# Designing a minibinder for a SHOCT domain-containing protein

The target is a SHOCT domain-containing protein from *Loigolactobacillus*.

Target sequence: MEIKVKKPNAVKLTLDDHDLLVAHSVKHGLKRTVESVLIPRTALIGMEMHQPTEDDDGHFQVTYQLDKKSAEQIAEFWFSTSDAPFVLELKQILEQQIDKNSEWGEDDFVANGQLIMEYLEMRKKGLLTNEEFEAKKREILRLD

Starting binder: SEAERRRLESDVRLLREQVGFLRRNMPGSYAADVERAARDLEAVKDARNLADMRERVHNVGKVSALLIVRLEAIQDAELARQ

Folding the sequences together gives this model.
Amino acid sequence: MEIKVKKPNAVKLTLDDHDLLVAHSVKHGLKRTVESVLIPRTALIGMEMHQPTEDDDGHFQVTYQLDKKSAEQIAEFWFSTSDAPFVLELKQILEQQIDKNSEWGEDDFVANGQLIMEYLEMRKKGLLTNEEFEAKKREILRLD
Amino acid sequence: SEAERRRLESDVRLLREQVGFLRRNMPGSYAADVERAARDLEAVKDARNLADMRERVHNVGKVSALLIVRLEAIQDAELARQ
Repeated sequence: MEIKVKKPNAVKLTLDDHDLLVAHSVKHGLKRTVESVLIPRTALIGMEMHQPTEDDDGHFQVTYQLDKKSAEQIAEFWFSTSDAPFVLELKQILEQQIDKNSEWGEDDFVANGQLIMEYLEMRKKGLLTNEEFEAKKREILRLD
Repeated sequence: SEAERRRLESDVRLLREQVGFLRRNMPGSYAADVERAARDLEAVKDARNLADMRERVHNVGKVSALLIVRLEAIQDAELARQ
């Protein structure tokens, strides 16, 4: 899915099977640059959303961590009432992902990593179709 | 417990396979992350007790699994462009 937030600041959100991409358009004088963060879905550990009001923009943030040695990090953006239905859809998907990640964090990471690695080798050797691989990947990573 | 130590030692062997796989397949932009995982895996032998060993193996396992998932995402993106 893709969401383009224009107000209060331009942000593009892209969510595929593997990542949440948060891309901010940042203005420095007359020049615009894109500052982005690519967050693995399996690294998401928390999120928070506040709906827009007449006086205040809506606020969305995710908390993520690649491993326990890394500091917890935050990616955030603000959004207007016109974008609220799309941001709510994003919230619902990410809530499910974070719930699944907490279950994955209690699973044996070594065994799960091993299975994914072995399936990648099988796909490379032509021993699995892409459809078979996707089914196994979704089961192990608890996608959807 | 001897059984838990044997399980953790088996996990270390699997993690050596996973880190080797990552070294062979990850793009060079991830080389620092892969080598950090390799160093943390080697440091498991320095664990002070079984609980410390368990935590170290768990943390390396999480990093290794996330890097493997990243590799899969990279490969999917390459396939989609074909």

All structures and binding effects here come from computed models of the complex, not from measurements.

## 1. What happens when the binder changes Val69 to Ile and Asp76 to Pro?

The pair is predicted to be harmful, so the starting design remains the incumbent, the best so far. In binder helix 3, Ile69 adds target Trp104 and Ile116 to valine's contact with Leu141. Pro76, however, gives up salt bridges to target Arg123 and Lys137 and a hydrogen bond to His18. Those losses may outweigh the extra packing.

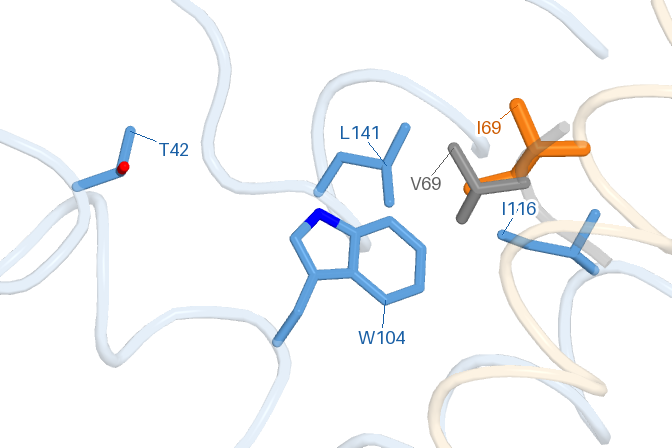
Val69 to Ile, with the old side chain gray, the new one orange, and target Thr42, Trp104, Ile116 and Leu141 blue. In every panel, a dashed line is a polar contact in that particular model; the discussion ignores those that don't recur across predictions.

## 2. How does the binder fare with Ala65 to Phe?

This change is predicted to be helpful, and the mutant becomes the incumbent. Alanine, in helix 3, touches only target Trp104, whereas phenylalanine also reaches Thr42, Phe109, Asn112, Ile116 and Leu141. The ring probably fills a largely hydrophobic pocket that a methyl group leaves open.

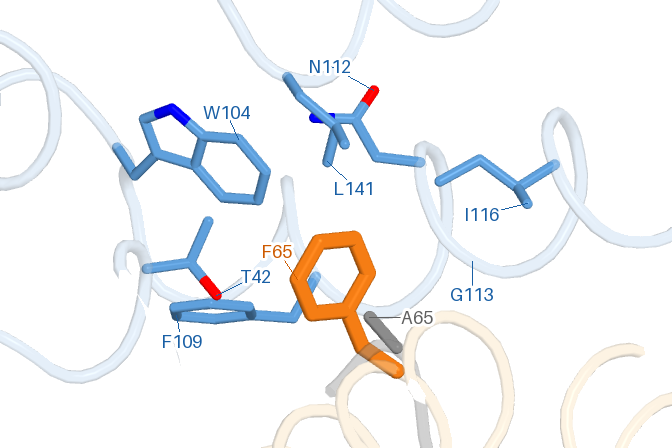
Ala65 to Phe among target Thr42, Trp104, Phe109, Asn112, Ile116 and Leu141.

## 3. What about Phe21 to Asp, Asp40 to Gly, Ile68 to Val and Glu72 to Asp?

Together they are predicted to be very harmful and are dropped. In helix 1, Asp21 keeps target Met117 but loses Leu120 and Glu121, while Gly40 in helix 2 forfeits a salt bridge to target Lys69. Val68 trades target Gly113 for Met117, and Asp72 no longer reaches target Phe133. Replacing a ring with a charge beside hydrophobic residues is one plausible cost.

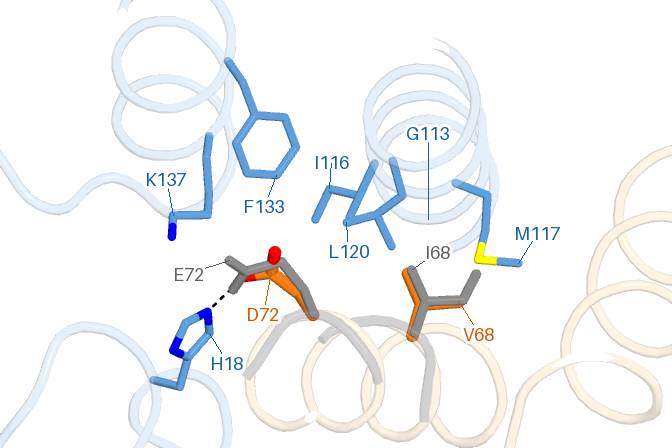
Glu72 to Asp and Ile68 to Val, with target His18, Ile116, Met117, Phe133 and Lys137.

## 4. What does Asn25 to Gln do?

It is predicted to be harmless but brings no gain, so the incumbent stays. Either amide only grazes target Lys124, suggesting that this helix 1 position contributes little to the interface.

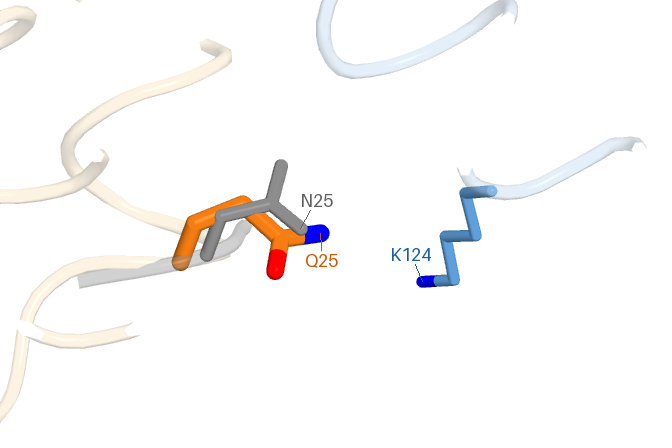
Asn25 to Gln beside target Lys124.

## 5. What follows from Leu15 to Phe, Gly61 to Arg, Val63 to Met and Gln75 to Glu?

The set is discarded, as it is predicted to be strongly harmful. Phe15 rests on target Val110 just as leucine does. Arg61 gains a salt bridge to target Glu106, and Glu75 turns a hydrogen bond with target Arg123 into a salt bridge. Met63 loses target Asp67, and binder Gln18 loses target Gly113. These mixed shifts do not readily explain so large a decline.

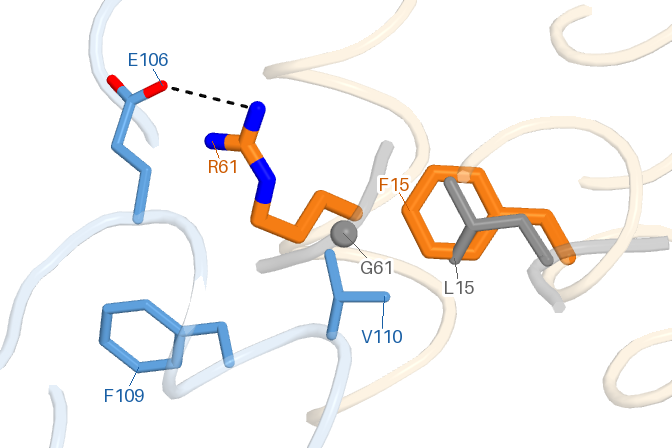
Gly61 to Arg and Leu15 to Phe, with target Glu106, Phe109 and Val110.

## 6. How does His58 to Tyr compare?

Tyrosine is predicted to be harmless, leaving the incumbent in place. Like histidine, this helix 3 ring lies against target Glu106 and hydrogen-bonds to Asp107. The hydrogen bond to target Glu106 disappears, apparently at little cost.

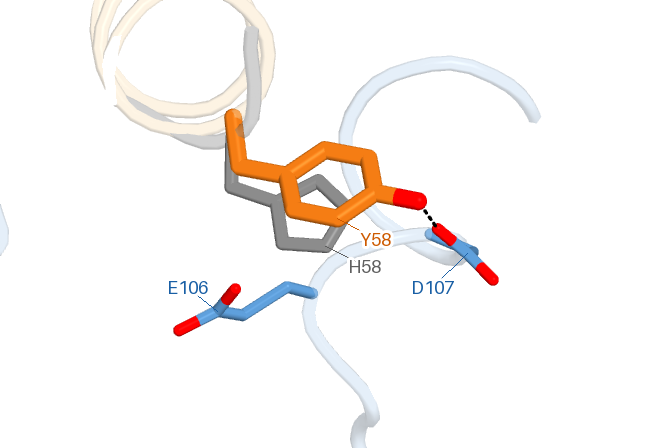
His58 to Tyr beside target Glu106 and Asp107.

## 7. What comes of Phe21 to Ile and Glu72 to Leu?

This combination is predicted to be harmful and is not kept. Ile21 touches target Met117 but misses Leu120 and Glu121, so hydrophobicity may not substitute for the ring's reach. Leu72 still meets target His18 and Lys137 but cannot make glutamate's polar bonds with them. Either change could be responsible.

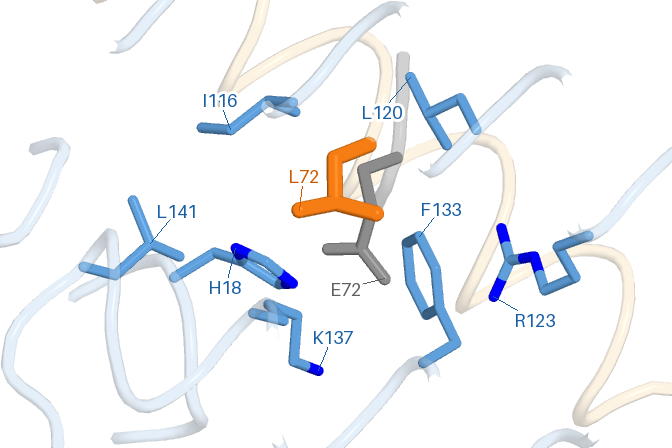
Glu72 to Leu among target His18, Leu120, Phe133 and Lys137.

## 8. What is the effect of Arg24 to Val and Asp76 to Glu?

The incumbent stands, since the pair is predicted to be neutral. Val24 in helix 1 gives up a salt bridge to target Glu121. Glu76 gains one to target Lys137, though it lies near the like charges of target Asp17 and Glu134. Gains and losses may cancel.

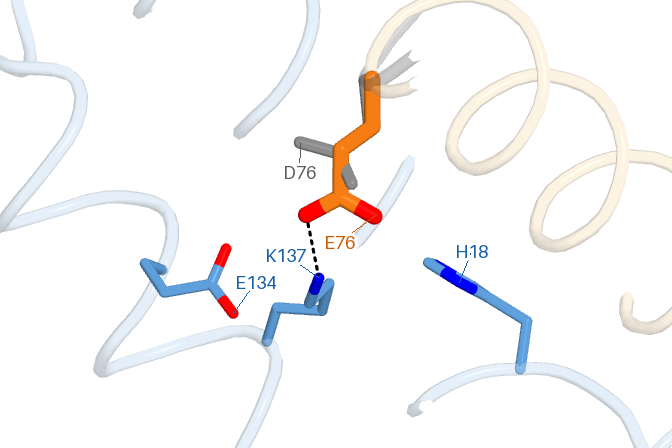
Asp76 to Glu near target His18, Glu134 and Lys137.

## 9. What happens with Gln18 to Glu?

The change is predicted to be harmless, though it is not adopted. In helix 1, glutamate loses the hydrogen bond to the backbone of target Val110, but still packs against target Gly113 and Met117 and bonds to Gln114, now including its backbone. The similar shape probably preserves the fit.

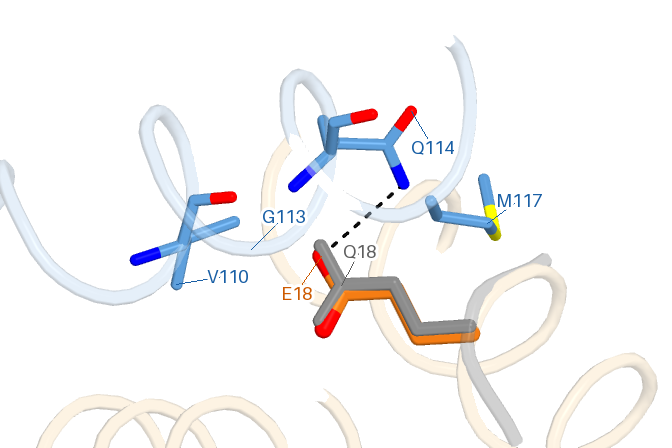
Gln18 to Glu with target Val110, Gly113, Gln114 and Met117.

## 10. How do His58 to Leu and Leu66 to Tyr fare?

Their joint effect is predicted to be negligible, and neither is kept. Leu58 exchanges hydrogen bonds to target Glu106 and Asp107 for added packing against Lys68 and Phe109. Binder Tyr66, in helix 3, stays on the target's own Leu66 while trading target Pro40 for Ala43 and Phe109. The new contacts seem to offset the lost ones.

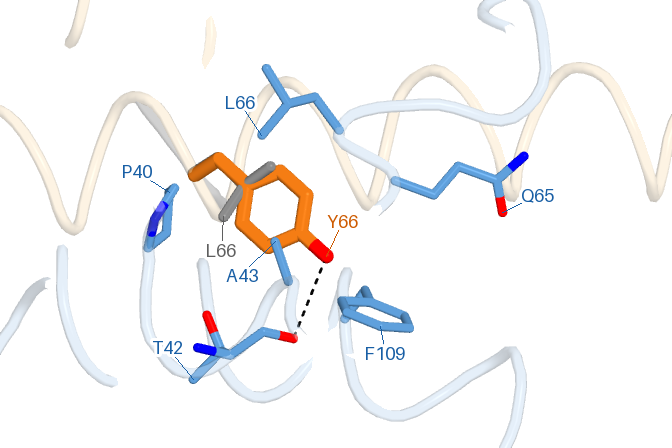
Binder Leu66 to Tyr, with target Pro40, Ala43, Leu66 and Phe109.

## 11. What about Glu17 to Arg, Phe21 to Leu, Asn59 to Tyr and Phe65 to Ile?

This group is predicted to be severely harmful and is rejected. The mutant cannot be placed reliably on the target, so its contacts are unknown. In the incumbent, Glu17 hydrogen-bonds to target Gln114, Asn59 bonds to the backbone of target Lys68, and the phenylalanines cover hydrophobic surface. Losing Phe65 is a reasonable suspect, given its earlier benefit, but is not tested alone here.

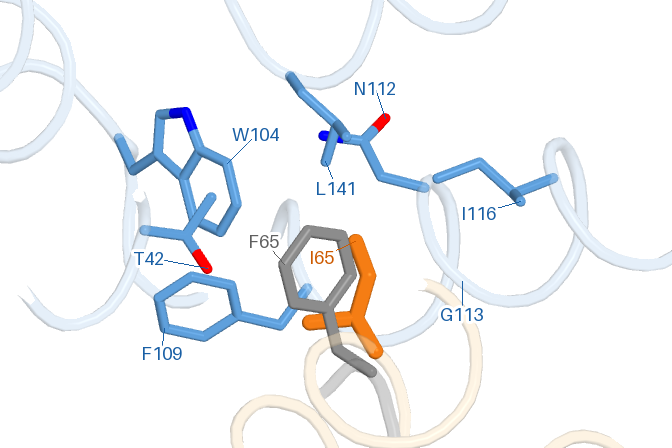
Phe65 to Ile, with target Thr42, Trp104, Phe109, Ile116 and Leu141.

## 12. What follows from Leu14 to Lys, Lys62 to Arg, Arg70 to Pro and Glu72 to Ala?

The whole set is predicted to be harmless, without displacing the incumbent. Lys14 retains target Val110 and Gln114, and Arg62 moves a backbone hydrogen bond from target Gln65 to target Leu66. Pro70 loses a salt bridge to target Asp19, which binder Tyr30 now hydrogen-bonds instead. Ala72 keeps only target Leu120, hinting that glutamate's wider contacts are dispensable.

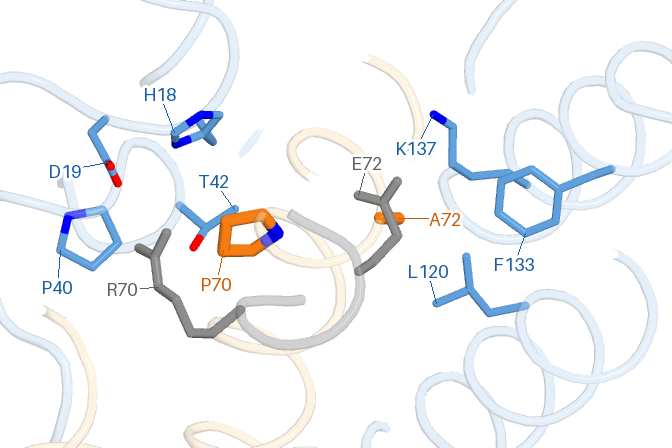
Glu72 to Ala and Arg70 to Pro, with target His18, Asp19, Leu120 and Lys137.

## 13. What comes of Arg7 to His, Gln18 to Arg, Arg24 to His and Arg70 to Val?

These changes are predicted to be very harmful, and the incumbent holds. No dependable model of the complex emerges. The replaced arginines 7, 24 and 70 pair with target Asp107, Glu121 and Asp19 in the incumbent. Removing them together may matter, or Arg18 may be too bulky for glutamine's place against target Gly113.

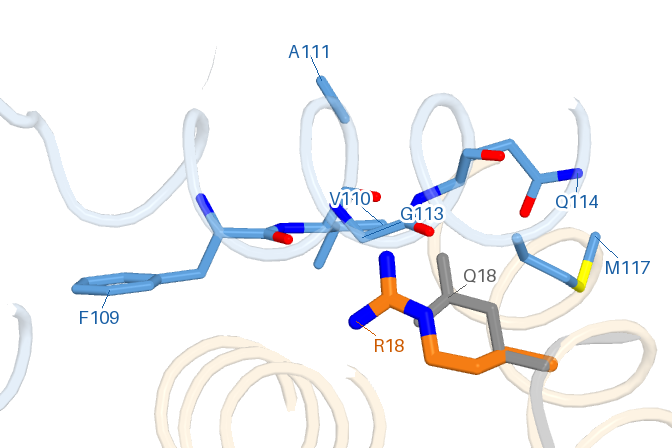
Gln18 to Arg, with the mutant laid onto the earlier design's pose near target Val110, Gly113, Gln114 and Met117.

## 14. What do Leu14 to Ile and Leu15 to Val do?

They are predicted to be neutral and are left behind. In helix 1, both still touch target Val110, and position 14 keeps target Gln114. This surface appears tolerant of different side-chain shapes.

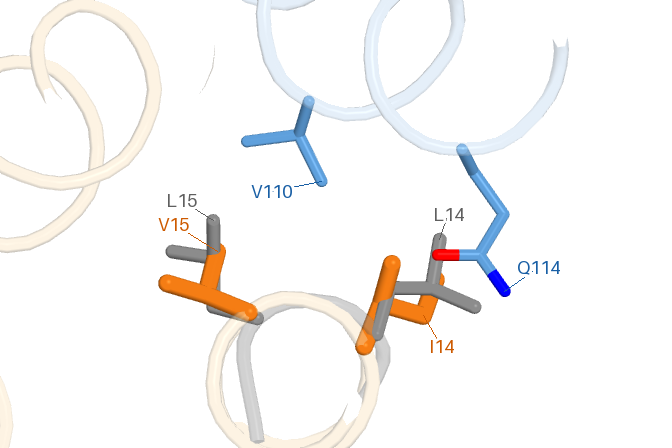
Leu14 to Ile and Leu15 to Val beside target Val110 and Gln114.

## 15. How do Leu14 to Gln and Glu72 to Ser fare?

The pair is predicted to be helpful, and both changes join Phe65 in the incumbent. Gln14 keeps leucine's contacts with target Val110 and Gln114. Ser72 loses target His18, replaces the salt bridge to target Lys137 with a hydrogen bond, and removes a negative charge near target Glu134. Binder Asp76 also regains its salt bridge to target Arg123. Less repulsion and crowding at position 72 may explain the gain, though Gln14 could contribute.

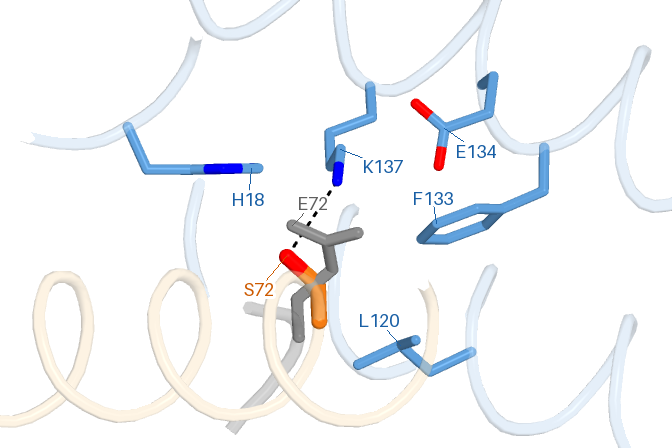
Glu72 to Ser among target His18, Leu120, Phe133, Glu134 and Lys137.

## 16. What about Asp40 to Arg, Asn59 to Asp, Gly61 to Asn and Leu79 to Ile?

All four are carried forward, because the combination is predicted to be helpful. Where Asp40 has no stable contact in the incumbent, Arg40 forms a salt bridge with target Asp67. Asp59 trades a backbone hydrogen bond at target Lys68 for a salt bridge with Lys69. Asn61 hydrogen-bonds to target Glu106, beyond glycine's reach, and Ile79 adds target Asn130 to its contact with Arg123. Better polar matching is a likely reason, but no single change can take the credit.

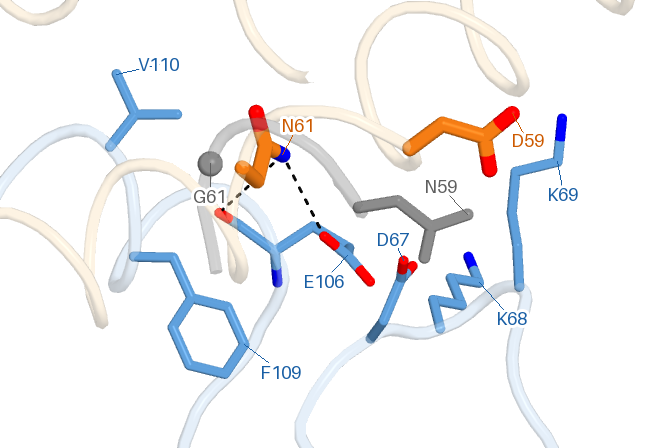
Asn59 to Asp and Gly61 to Asn, with target Asp67, Lys68, Lys69, Glu106 and Val110.

## 17. What happens with Val63 to Asn and Ala73 to Asn?

The result is predicted to be strongly harmful, so neither is retained. In helix 3, Asn63 still touches target Asp67, while Asn73 adds hydrogen bonds to target His18, Asp19 and Lys137. The contacts do not explain the decline. Possible costs include stripping water from the amides and asparagine's weak preference for helices.

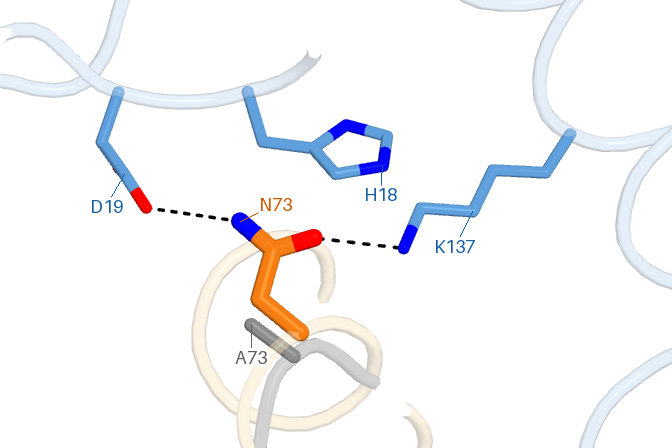
Ala73 to Asn beside target His18, Asp19 and Lys137.

## 18. What follows from Phe21 to Tyr, His58 to Ile, Phe65 to His and Asp76 to Asn?

Predicted to be very harmful, this set is dropped. The binder shifts on the target, and His65 only skims the pocket that phenylalanine fills. Ile58 loses target Glu106, and Asn76 swaps salt bridges for hydrogen bonds to target Arg123 and Glu134. Tyr21 keeps its packing and adds a hydrogen bond to target Glu121. A smaller, more polar ring at position 65 may be a poor anchor.

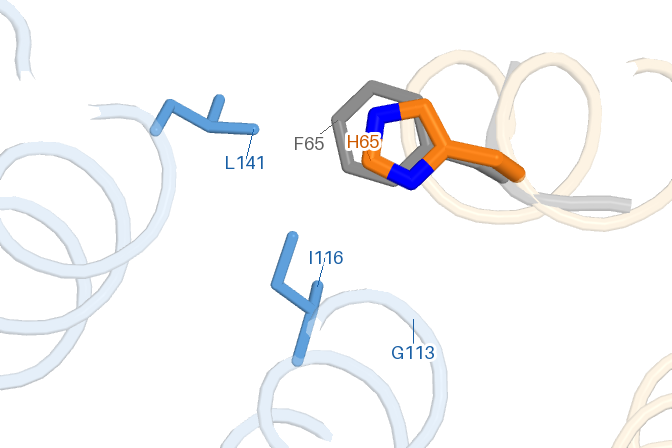
Phe65 to His, with the old binder laid onto the new pose near target Gly113, Ile116 and Leu141.

## 19. What is the effect of Ile68 to Leu and Ser72 to Ile?

The pair is predicted to be severely harmful, and the incumbent stays. Leu68 trades target Ile116 for Met117. Ile72 touches more of the target, including His18 and Phe133, but loses the hydrogen bond to Lys137. Farther away, binder Asp59 and Asn61 lose polar bonds to target Lys69 and Glu106, suggesting that the new shapes disturb how helix 3 sits.

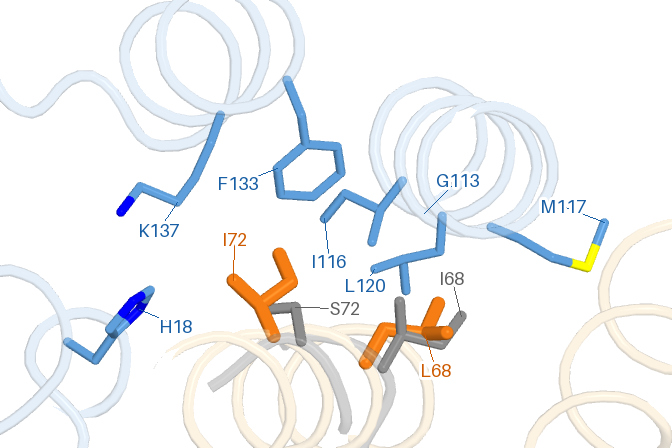
Ser72 to Ile and Ile68 to Leu, with target His18, Ile116, Met117, Phe133 and Lys137.

## What does this target want from a binder?

The best design overall is mutant 16, predicted to bind far better than the start and with a confidently modelled interface. It carries Leu14 to Gln, Asp40 to Arg, Asn59 to Asp, Gly61 to Asn, Ala65 to Phe, Glu72 to Ser and Leu79 to Ile.

Final binder: SEAERRRLESDVRQLREQVGFLRRNMPGSYAADVERAARRLEAVKDARNLADMRERVHDVNKVSFLLIVRLSAIQDAEIARQ

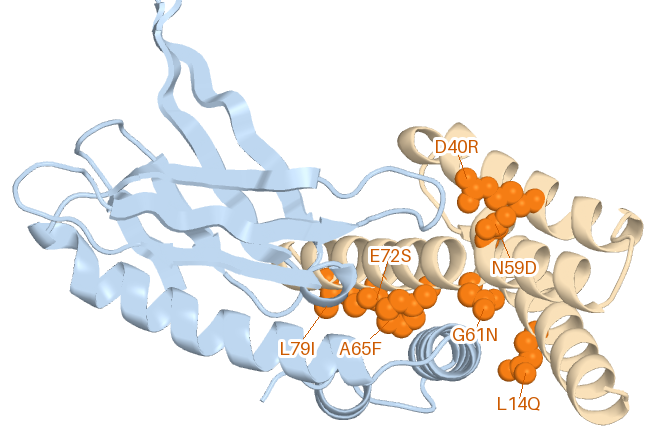
The final complex, with the target pale blue, the binder pale orange, and side chains that differ from the start as orange spheres.

The predictions favor a hydrophobic core supplied by binder helices 1 and 3. The clearest evidence is for a large nonpolar ring at position 65, against target Trp104, Phe109 and Leu141. Phe21, over target Met117 and Leu120, and Ile68, against target Gly113 and Ile116, also look worth keeping: every mutant replacing either fares worse, although always with other changes present.

Around this core, the models favor matched polar groups. Arg40 and Asp59 face target Asp67 and Lys69, Asn61 bonds to target Glu106, and Asp76 pairs with target Arg123 and Lys137. Position 72 seems best served by a small polar residue such as serine. These preferences come from combined changes and are less certain. Binder positions 14, 25 and 58 tolerate some variety, and position 18 accepts glutamine or glutamate.

The predictions argue against shrinking the rings at binder positions 21 and 65, placing bulky hydrophobic residues at 72, or putting asparagine at both 63 and 73. They favor preserving the fit of the core over simply adding contacts, since several mutants gain hydrogen bonds or salt bridges and still fare much worse.